# Substitutions in an antibody Fv against a SPOR domain-containing protein

The binder covered a largely helical face of a SPOR domain-containing protein, along with neighboring strand and loop residues near the target's N-terminus. All structures and binding outcomes here were predicted from modeled complexes, and none was measured.

Target sequence: MSTLCFSVGRYVVSPLTRRLDDGAYSASVSIRSGRGQASSDRVLRLIGRFTTADSALSHAAAQGRAWVHGACGA

Starting Fv: VH: QVQLQESGPGLVKPSQTLSLTCSFSGFSLSTIGVGIGWIRQPSGKGLEWLAHIDYEDDKYYNPSLKSRLTISKDTSKNQVSLKITSVTAADTAVYFCAHLNLLTLAFDYWGQGTLVTVSS VL: DIQMTQSTSSLSASVGDRVTITCRASQSIYVFLNWYQQKPGKAVKLLIYYASKLESGVPSRFSGSGSGTDYTLTISSLQQEDFATYFCQQGLSNSSTFGQGTKLEIK

Predicted complex (target, then binder):
């Protein structure tokens, strides 16, 4: 599965997924400051199970952008 | 309630600077998650994004035009401005401003557009 | 730069038809795909965001689908007012890019 990252302001957002034992997918998102060694790396584990890796990654991407802008995801 | 209106010179001579103003109401550019963008459309052609500016004063430009573009805002007047330097006939187009939702990067409300013609 | 391709520049259809318009991204944009409708003399209108979410006030005959690189806009039963040009646009990168547009014409 392709794992793209993208910028939101000064942050780099990296969606993540993992296949679960029942064949569903979990979603997580890594949010990093764009600063070098003094990184503020953060991984958010998201609620929900997804039928495909793409849907999990899409959810993670949307939630990561919402976190950066201080908004709750829909 | 959300309204945007473009104003511009109508006619500009080649090599001059094109100045456009977006006046808006029904929202504030100081609201979290809000931006304003400029999109243009030459006659009979598609939409081309030019630039946008957001509530934190972060500015983004179309890479192919970036050396010629300057976007700025005046939050107290509810206005956003775009300047395009060294214009040519290729800059003849209808110019739109639009409200930008930073969560979706969608332009959810558009002005009616203003025609700018670059002609000698 | 993320390029958006609408391979069909125009379509002819009749009222009542089911119409599908396609859009392809040069790389995965997850679901950050927006659809717009443009009619002559009217403001451009957002129809769909997040590939499949209907903007408020948009009739339910419009739907969107897709993820990754391939996306579709579907009009389930075409109405007279739906004859317009439709654009896709990627919302992943701050360097927004639009597809070339697909003009939907009366047959």
């Amino acid at each position: 599965m392709s794992t793209l990252c993208f910028s939101v302001g000064r942050y780099v957002v990296s969606p993540l997924t993992r296949r679960l034992d029942d064949g569903a997918y979990s979603a997580s998102v890594s949010i990093r400051s764009g600063r070098g060694q003094a990184s503020s790396d953060r991984v958010l584990r998201l609620i929900g199970r997804f039928t495909t890796a793409d849907s999990a990654l899409s959810h993670a991407a949307a939630q990561g952008r919402a976190w950066v802008h201080g908004a709750c995801g829909a | 309630q959300v309204q945007l209106q473009e104003s511009g010179p109508g006619l500009v001579k080649p090599s001059q600077t094109l100045s456009l103003t977006c006046s808006f109401s029904g929202f504030s550019l100081s609201t979290i998650g809000v931006g304003i963008g400029w999109i243009r459309q030459p006659s009979g052609k598609g939409l081309e994004w030019l630039a946008h500016i957001d509530y934190e004063d972060d500015k983004y430009y179309n890479p192919s035009l970036k050396s010629r573009l300057t976007i700025s805002k005046d939050t107290s007047k509810n206005q956003v401005s775009l300047k395009i330097t060294s214009v040519t006939a290729a800059d003849t187009a209808v110019y739109f401003c639009a409200h930008l939702n930073l969560l979706t990067l969608a332009f959810d409300y558009w002005g009616q557009g203003t025609l700018v013609t670059v002609s000698s | 730069d993320i390029q958006m391709t609408q391979s069909t520049s125009s379509l002819s259809a009749s009222v009542g038809d089911r119409v599908t318009i396609t859009c392809r991204a040069s790389q995965s944009i997850y679901v950050f795909l927006n659809w717009y409708q443009q009619k002559p003399g009217k403001a451009v209108k957002l129809l769909i965001y997040y590939a499949s979410k209907l903007e408020s006030g948009v009739p339910s005959r419009f739907s969107g689908s897709g993820s990754g690189t391939d996306y579709t806009l579907t009009i389930s039963s075409l109405q007279q007012e739906d004859f317009a040009t439709y654009f896709c646009q990627q919302g992943l990168s701050n360097s927004s890019t639009f597809g070339q547009g697909t003009k939907l014409e009366i047959k």

Numbering runs sequentially along each chain rather than following an antibody scheme. At the start, light-chain Y30, V31 and F32 lay across a mostly nonpolar patch around target F6, S58 and A61. Both CDR3 loops met target R65, and heavy-chain L102 and L103 rested against target H69. Each design was built on the best one so far, called the working design, and compared with it.

## CDR-H3 and CDR-L1 along the helical face

Design 1, heavy-chain L102Y, was predicted to destabilize the complex. The CDR-H3 leucine had packed against target H69. The larger tyrosine may have fitted poorly there, but the variant could not be placed reliably, so its contacts were unknown. Leucine stayed.

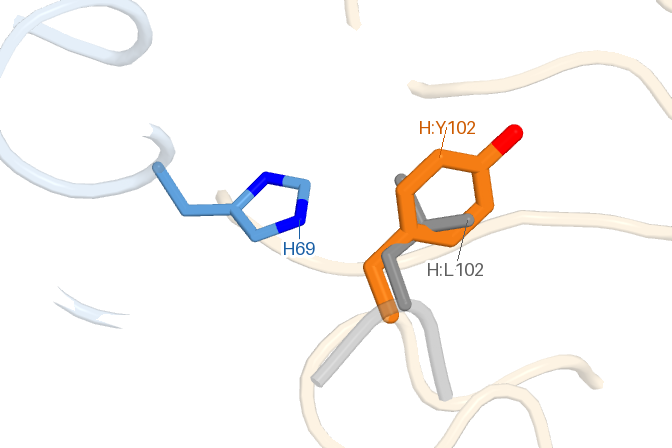
Heavy-chain L102Y beside target H69, with the old side chain in gray, the new one in orange and the target in blue. Throughout, dashed lines are the polar contacts of just the one model drawn; the description keeps to bonds found in a majority of the models.

In design 2, modeled binding after heavy-chain N101D moved neither up nor down appreciably. Neither side chain at this CDR-H3 position kept a steady contact with the target, which probably explained why the added negative charge mattered little. The substitution was not kept.

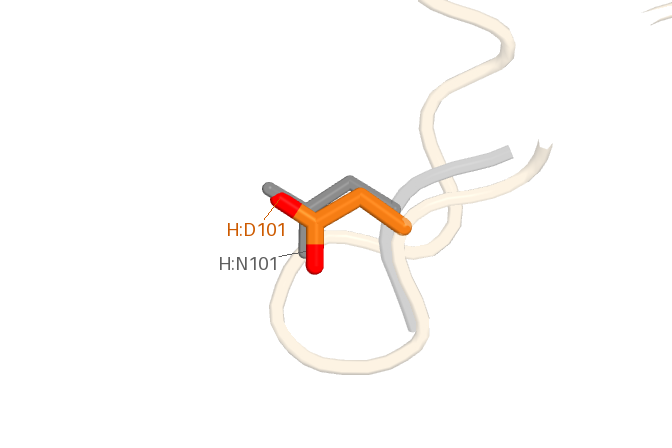
Heavy-chain N101D, with no target residue near enough to be drawn.

Design 3, light-chain Y30R + F32L, was set against the working design, and its predicted binding was far inferior. In CDR-L1, Y30 had hydrogen-bonded to the backbone of target L4 and packed against L4, F6, P15, L57, S58 and A61. Light-chain F32 had covered target F6, A61, A62 and R65. No dependable binding geometry emerged. Replacing two rings with a charged side chain and a smaller one plausibly cost nonpolar packing, though their effects could not be separated. Both were dropped.

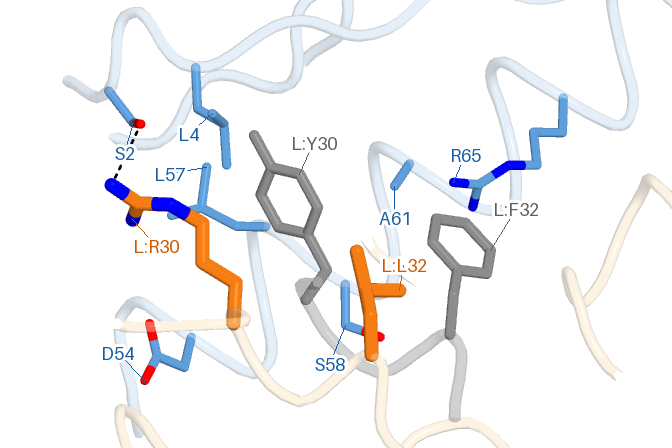
Light-chain Y30R + F32L with target S2, L4, D54, L57, S58, A61 and R65.

With heavy-chain L103E + light-chain Q27F in place, design 4 was predicted to bind more loosely. L103 in CDR-H3 had packed against target H69 and A71, with its backbone hydrogen-bonded to target R65, while Q27 in CDR-L1 had only grazed target L4. The new contacts were uncertain. A glutamate may have been costly to bury even near an arginine, but the phenylalanine could also have contributed. Neither was retained.

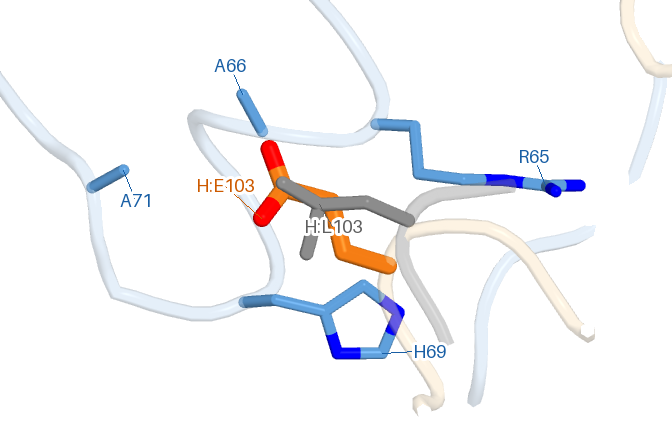
Heavy-chain L103E with target R65, A66, H69 and A71.

In design 5, heavy-chain Y55T + light-chain V31T, the binder's computed hold was essentially unchanged. The CDR-H2 tyrosine's faint contact with target H69 disappeared, and the CDR-L1 threonine only brushed target S58, where valine had packed. Heavy-chain I32 gained packing against target G73 and heavy-chain L102 a backbone hydrogen bond to target H69, while heavy-chain L103 left target A71. These gains and losses may have offset each other, and the working design stood.

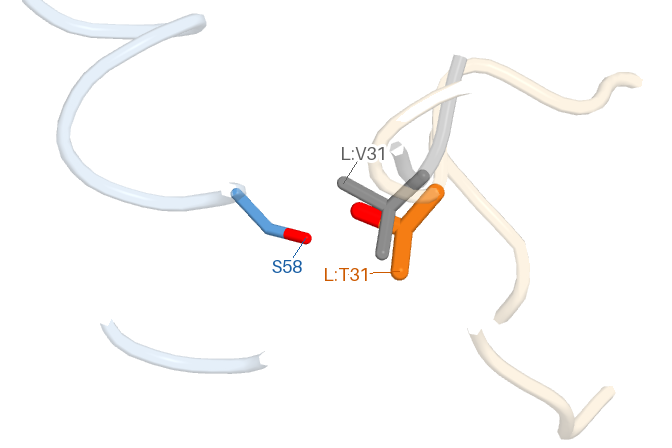
Light-chain V31T beside target S58.

With heavy-chain L102H included, design 6 was expected to underperform the working design. Histidine still packed against target H69 and added a hydrogen bond to it through its own backbone. Heavy-chain I32 again reached target G73, and heavy-chain L103 lost target A71. Similar shifts had been neutral in design 5, so the contacts did not explain the decline. The site may have preferred leucine's shape and nonpolar character, and leucine was kept.

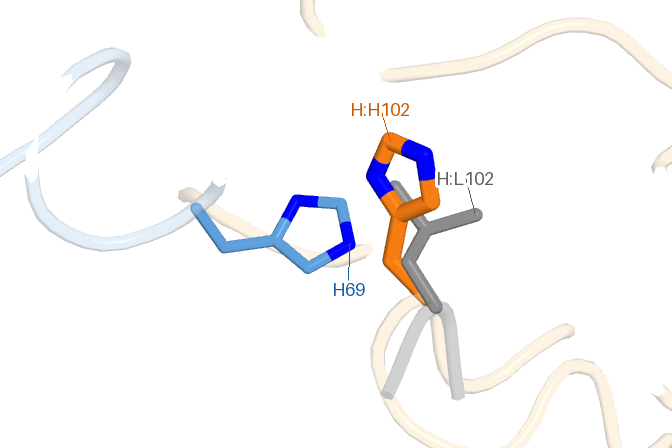
Heavy-chain L102H beside target H69.

Design 7, light-chain F32P, greatly destabilized the modeled complex. The ring that had spanned target F6, A61, A62 and R65 was gone, and the binder found no well-defined placement. Proline offers much less surface and restricts the backbone, so lost packing and a distorted CDR-L1 were both plausible causes. It was discarded.

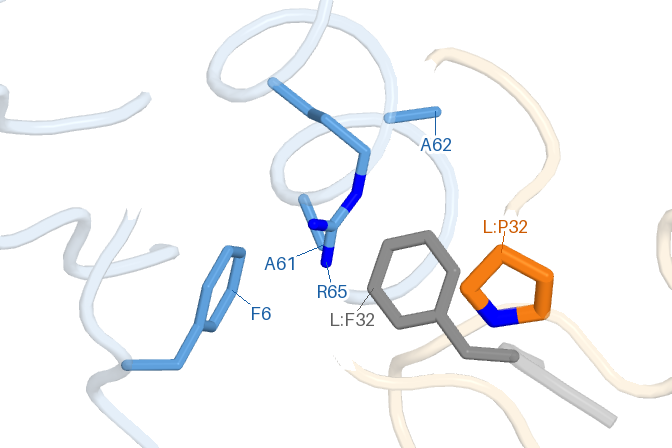
Light-chain F32P with target F6, A61, A62 and R65.

In design 8, predicted binding after light-chain V31N moved upward. Asparagine packed against target S58 as valine had, and the differences lay elsewhere. Light-chain Y50 in CDR-L2 gained a hydrogen bond to the backbone of target S58 and packing against A62, and light-chain Q27 settled against target L4. Heavy-chain L103 lost its backbone hydrogen bond to target R65. Asparagine may have let the neighboring loops seat better. Polarity alone seemed an incomplete explanation, since the pair containing threonine here had brought no gain. This became the working design.

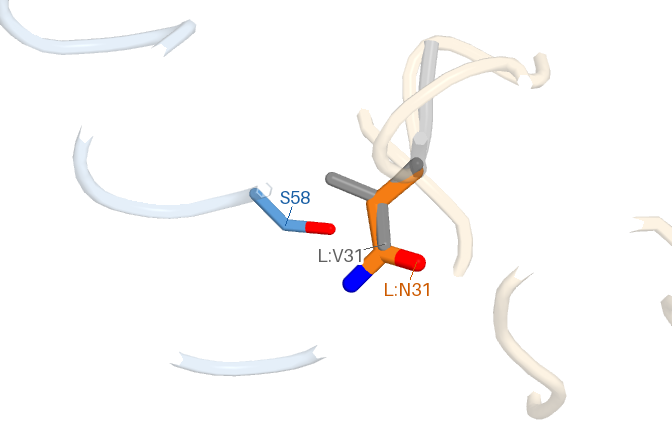
Light-chain V31N beside target S58.

## The loops around target R65 and H69

Design 9, heavy-chain L105W, was compared with the new working design, and its computed binding was far inferior. Like leucine, the CDR-H3 tryptophan packed against target R65, but heavy-chain L103 lost the packing it had made there in the working design. Light-chain N94 gained contact with target S7 and a hydrogen bond to the backbone of target G9. The bulky ring may have shifted the binder unfavorably, although the contacts did not account for so large a loss. It was not kept.

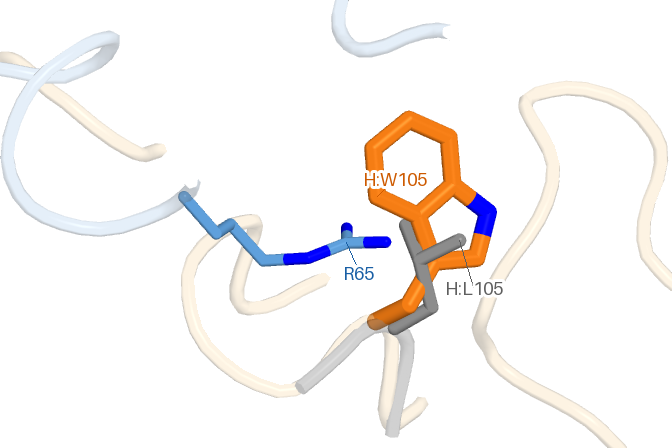
Heavy-chain L105W beside target R65.

Once heavy-chain T104Q + light-chain G91D were introduced, design 10 was predicted to bind far more loosely. T104 in CDR-H3 had only skimmed target R65, whereas G91 in CDR-L3 had hydrogen-bonded to it through its backbone. The variant's placement was unreliable. Aspartate can pair with arginine, but this glycine position may have had no room for a side chain. Neither substitution was tested alone, and both were dropped.

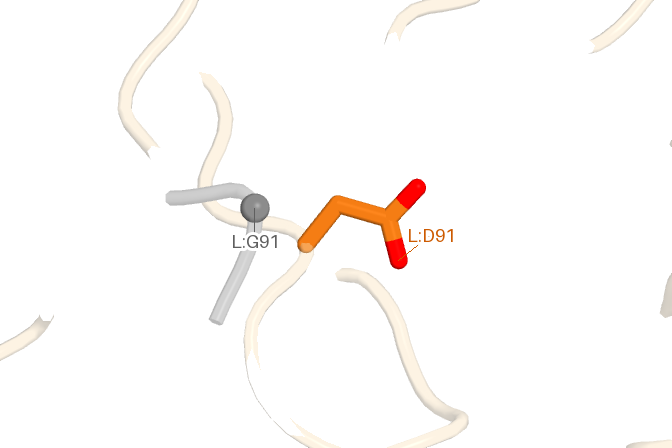
Light-chain G91D, with no target residue within drawing distance.

In design 11, heavy-chain L102Y was tried on the background carrying light-chain V31N, and the modeled hold was much weaker. Leucine's packing against target H69 gave way to a glancing contact between tyrosine and target R65. This suggested that the ring could not occupy leucine's place, and the working design remained.

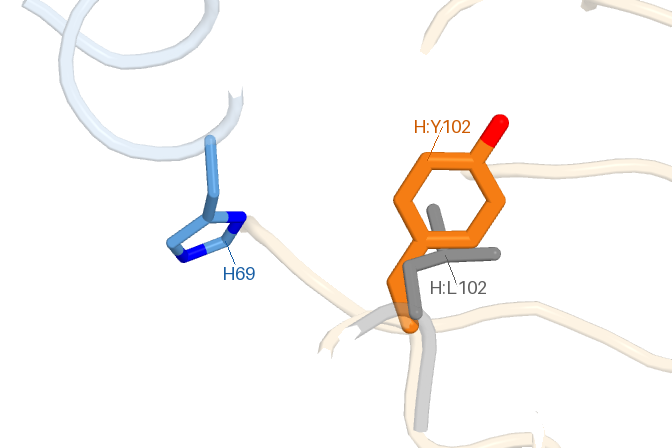
Heavy-chain L102Y shown with target H69.

Carrying heavy-chain D58K + light-chain F32L, design 12 was expected to fall far short of the working design. D58 in CDR-H2 had made only marginal contact with target G9, while light-chain F32 had packed against target A61, A62 and R65. The new geometry was too uncertain to interpret. Loss of the ring was the likelier cause, given designs 3 and 7, but the charge reversal could not be excluded. Neither was carried forward.

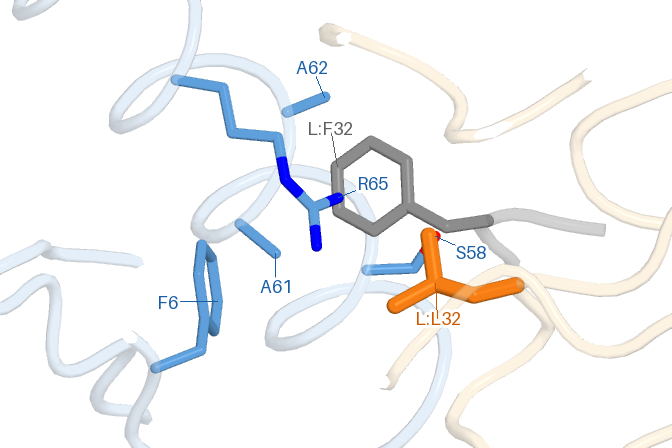
Light-chain F32L with target F6, S58, A61, A62 and R65.

Design 13, heavy-chain L102P, was predicted to destabilize the complex severely. Proline still packed against target H69. Heavy-chain I32 gained target C72 and G73, and light-chain N94 formed a backbone-to-backbone hydrogen bond with target S7. However, heavy-chain Y55 lost a hydrogen bond to target H69, heavy-chain L103 its packing against target R65, and light-chain Y30 its packing against target L4. Proline may have reshaped CDR-H3 and displaced the binder. It was set aside.

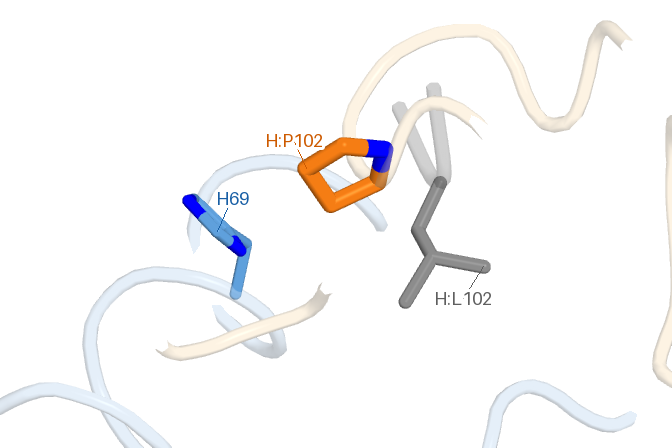
Heavy-chain L102P beside target H69.

## CDR-H1 and CDR-L1 on either side of the site

In design 14, computed binding after heavy-chain G33P + light-chain E55Q moved upward. The CDR-H1 proline packed against target H69, where glycine had made no lasting contact. Light-chain position 55 in CDR-L2 had no steady target contact before or after. Heavy-chain L102 gained a backbone hydrogen bond to target H69, while heavy-chain Y55 lost its hydrogen bond there and heavy-chain L103 left target R65. Added packing and a stiffer loop were plausible reasons, but neither substitution was isolated. Both entered the working design.

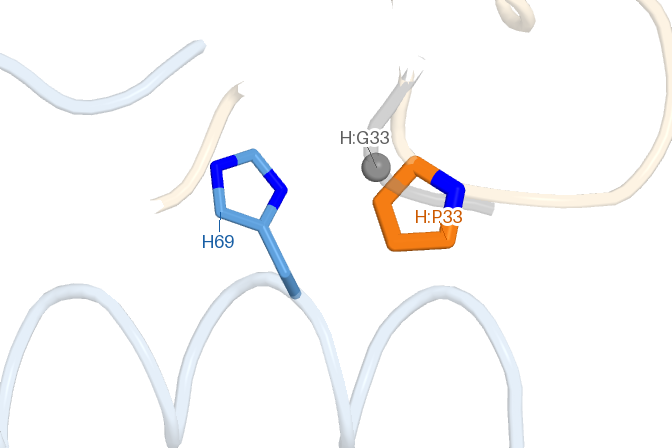
Heavy-chain G33P beside target H69.

Design 15, light-chain Y30F, was set against that working design, and its predicted binding was about the same. Removing the hydroxyl cost the hydrogen bond to target L4, and packing against target L4 and S58 also went. The ring still covered target F6, P15, L57 and A61. The phenylalanine's backbone now hydrogen-bonded to target S58, and light-chain Y50 gained packing there. The ring thus appeared to matter more than the hydroxyl. Tyrosine was retained.

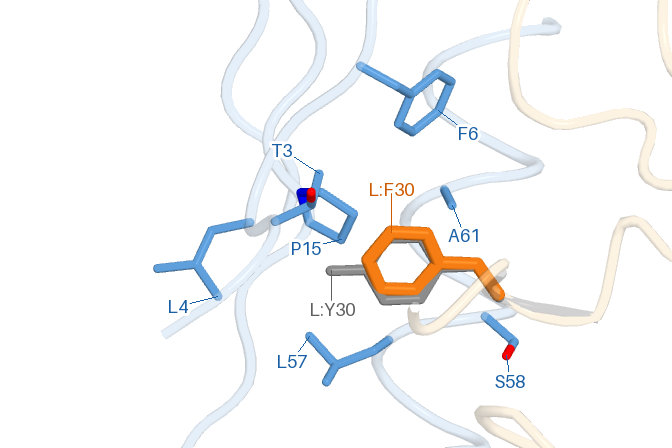
Light-chain Y30F with target T3, L4, F6, P15, L57, S58 and A61.

## The whole interface

The best overall was design 14, carrying heavy-chain G33P and light-chain V31N + E55Q. It was predicted to bind far better than the starting Fv, with moderate confidence in the modeled interface.

Final Fv: VH: QVQLQESGPGLVKPSQTLSLTCSFSGFSLSTIPVGIGWIRQPSGKGLEWLAHIDYEDDKYYNPSLKSRLTISKDTSKNQVSLKITSVTAADTAVYFCAHLNLLTLAFDYWGQGTLVTVSS VL: DIQMTQSTSSLSASVGDRVTITCRASQSIYNFLNWYQQKPGKAVKLLIYYASKLQSGVPSRFSGSGSGTDYTLTISSLQQEDFATYFCQQGLSNSSTFGQGTKLEIK

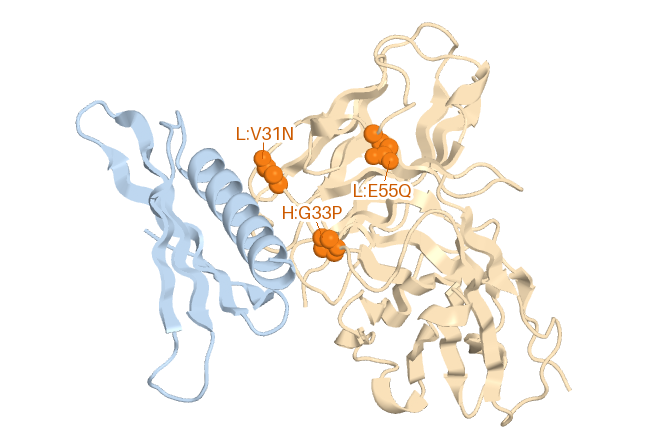
The final complex, with the target in pale blue, the binder in pale orange and side chains that differ from the start as orange spheres.

The predictions favored aromatic side chains over the target's nonpolar patch: tyrosine or phenylalanine at light-chain 30 and phenylalanine at 32. Between them they favored asparagine, with light-chain Y50 reaching target S58 and A62. Target R65 was held by the backbones of light-chain G91 and L92 and by the side chain of heavy-chain L105. Around target H69, the preferred arrangement had leucines at heavy-chain 102 and 103 and proline at 33, the last tested only alongside light-chain E55Q. Nearby, heavy-chain E56 packed against target C72.

The predictions argued against tyrosine, histidine or proline at heavy-chain 102, tryptophan at heavy-chain 105, and loss of the ring at light-chain 32. Charged side chains at light-chain 30 and 91 and heavy-chain 103 also looked best avoided, although that evidence came only from paired substitutions.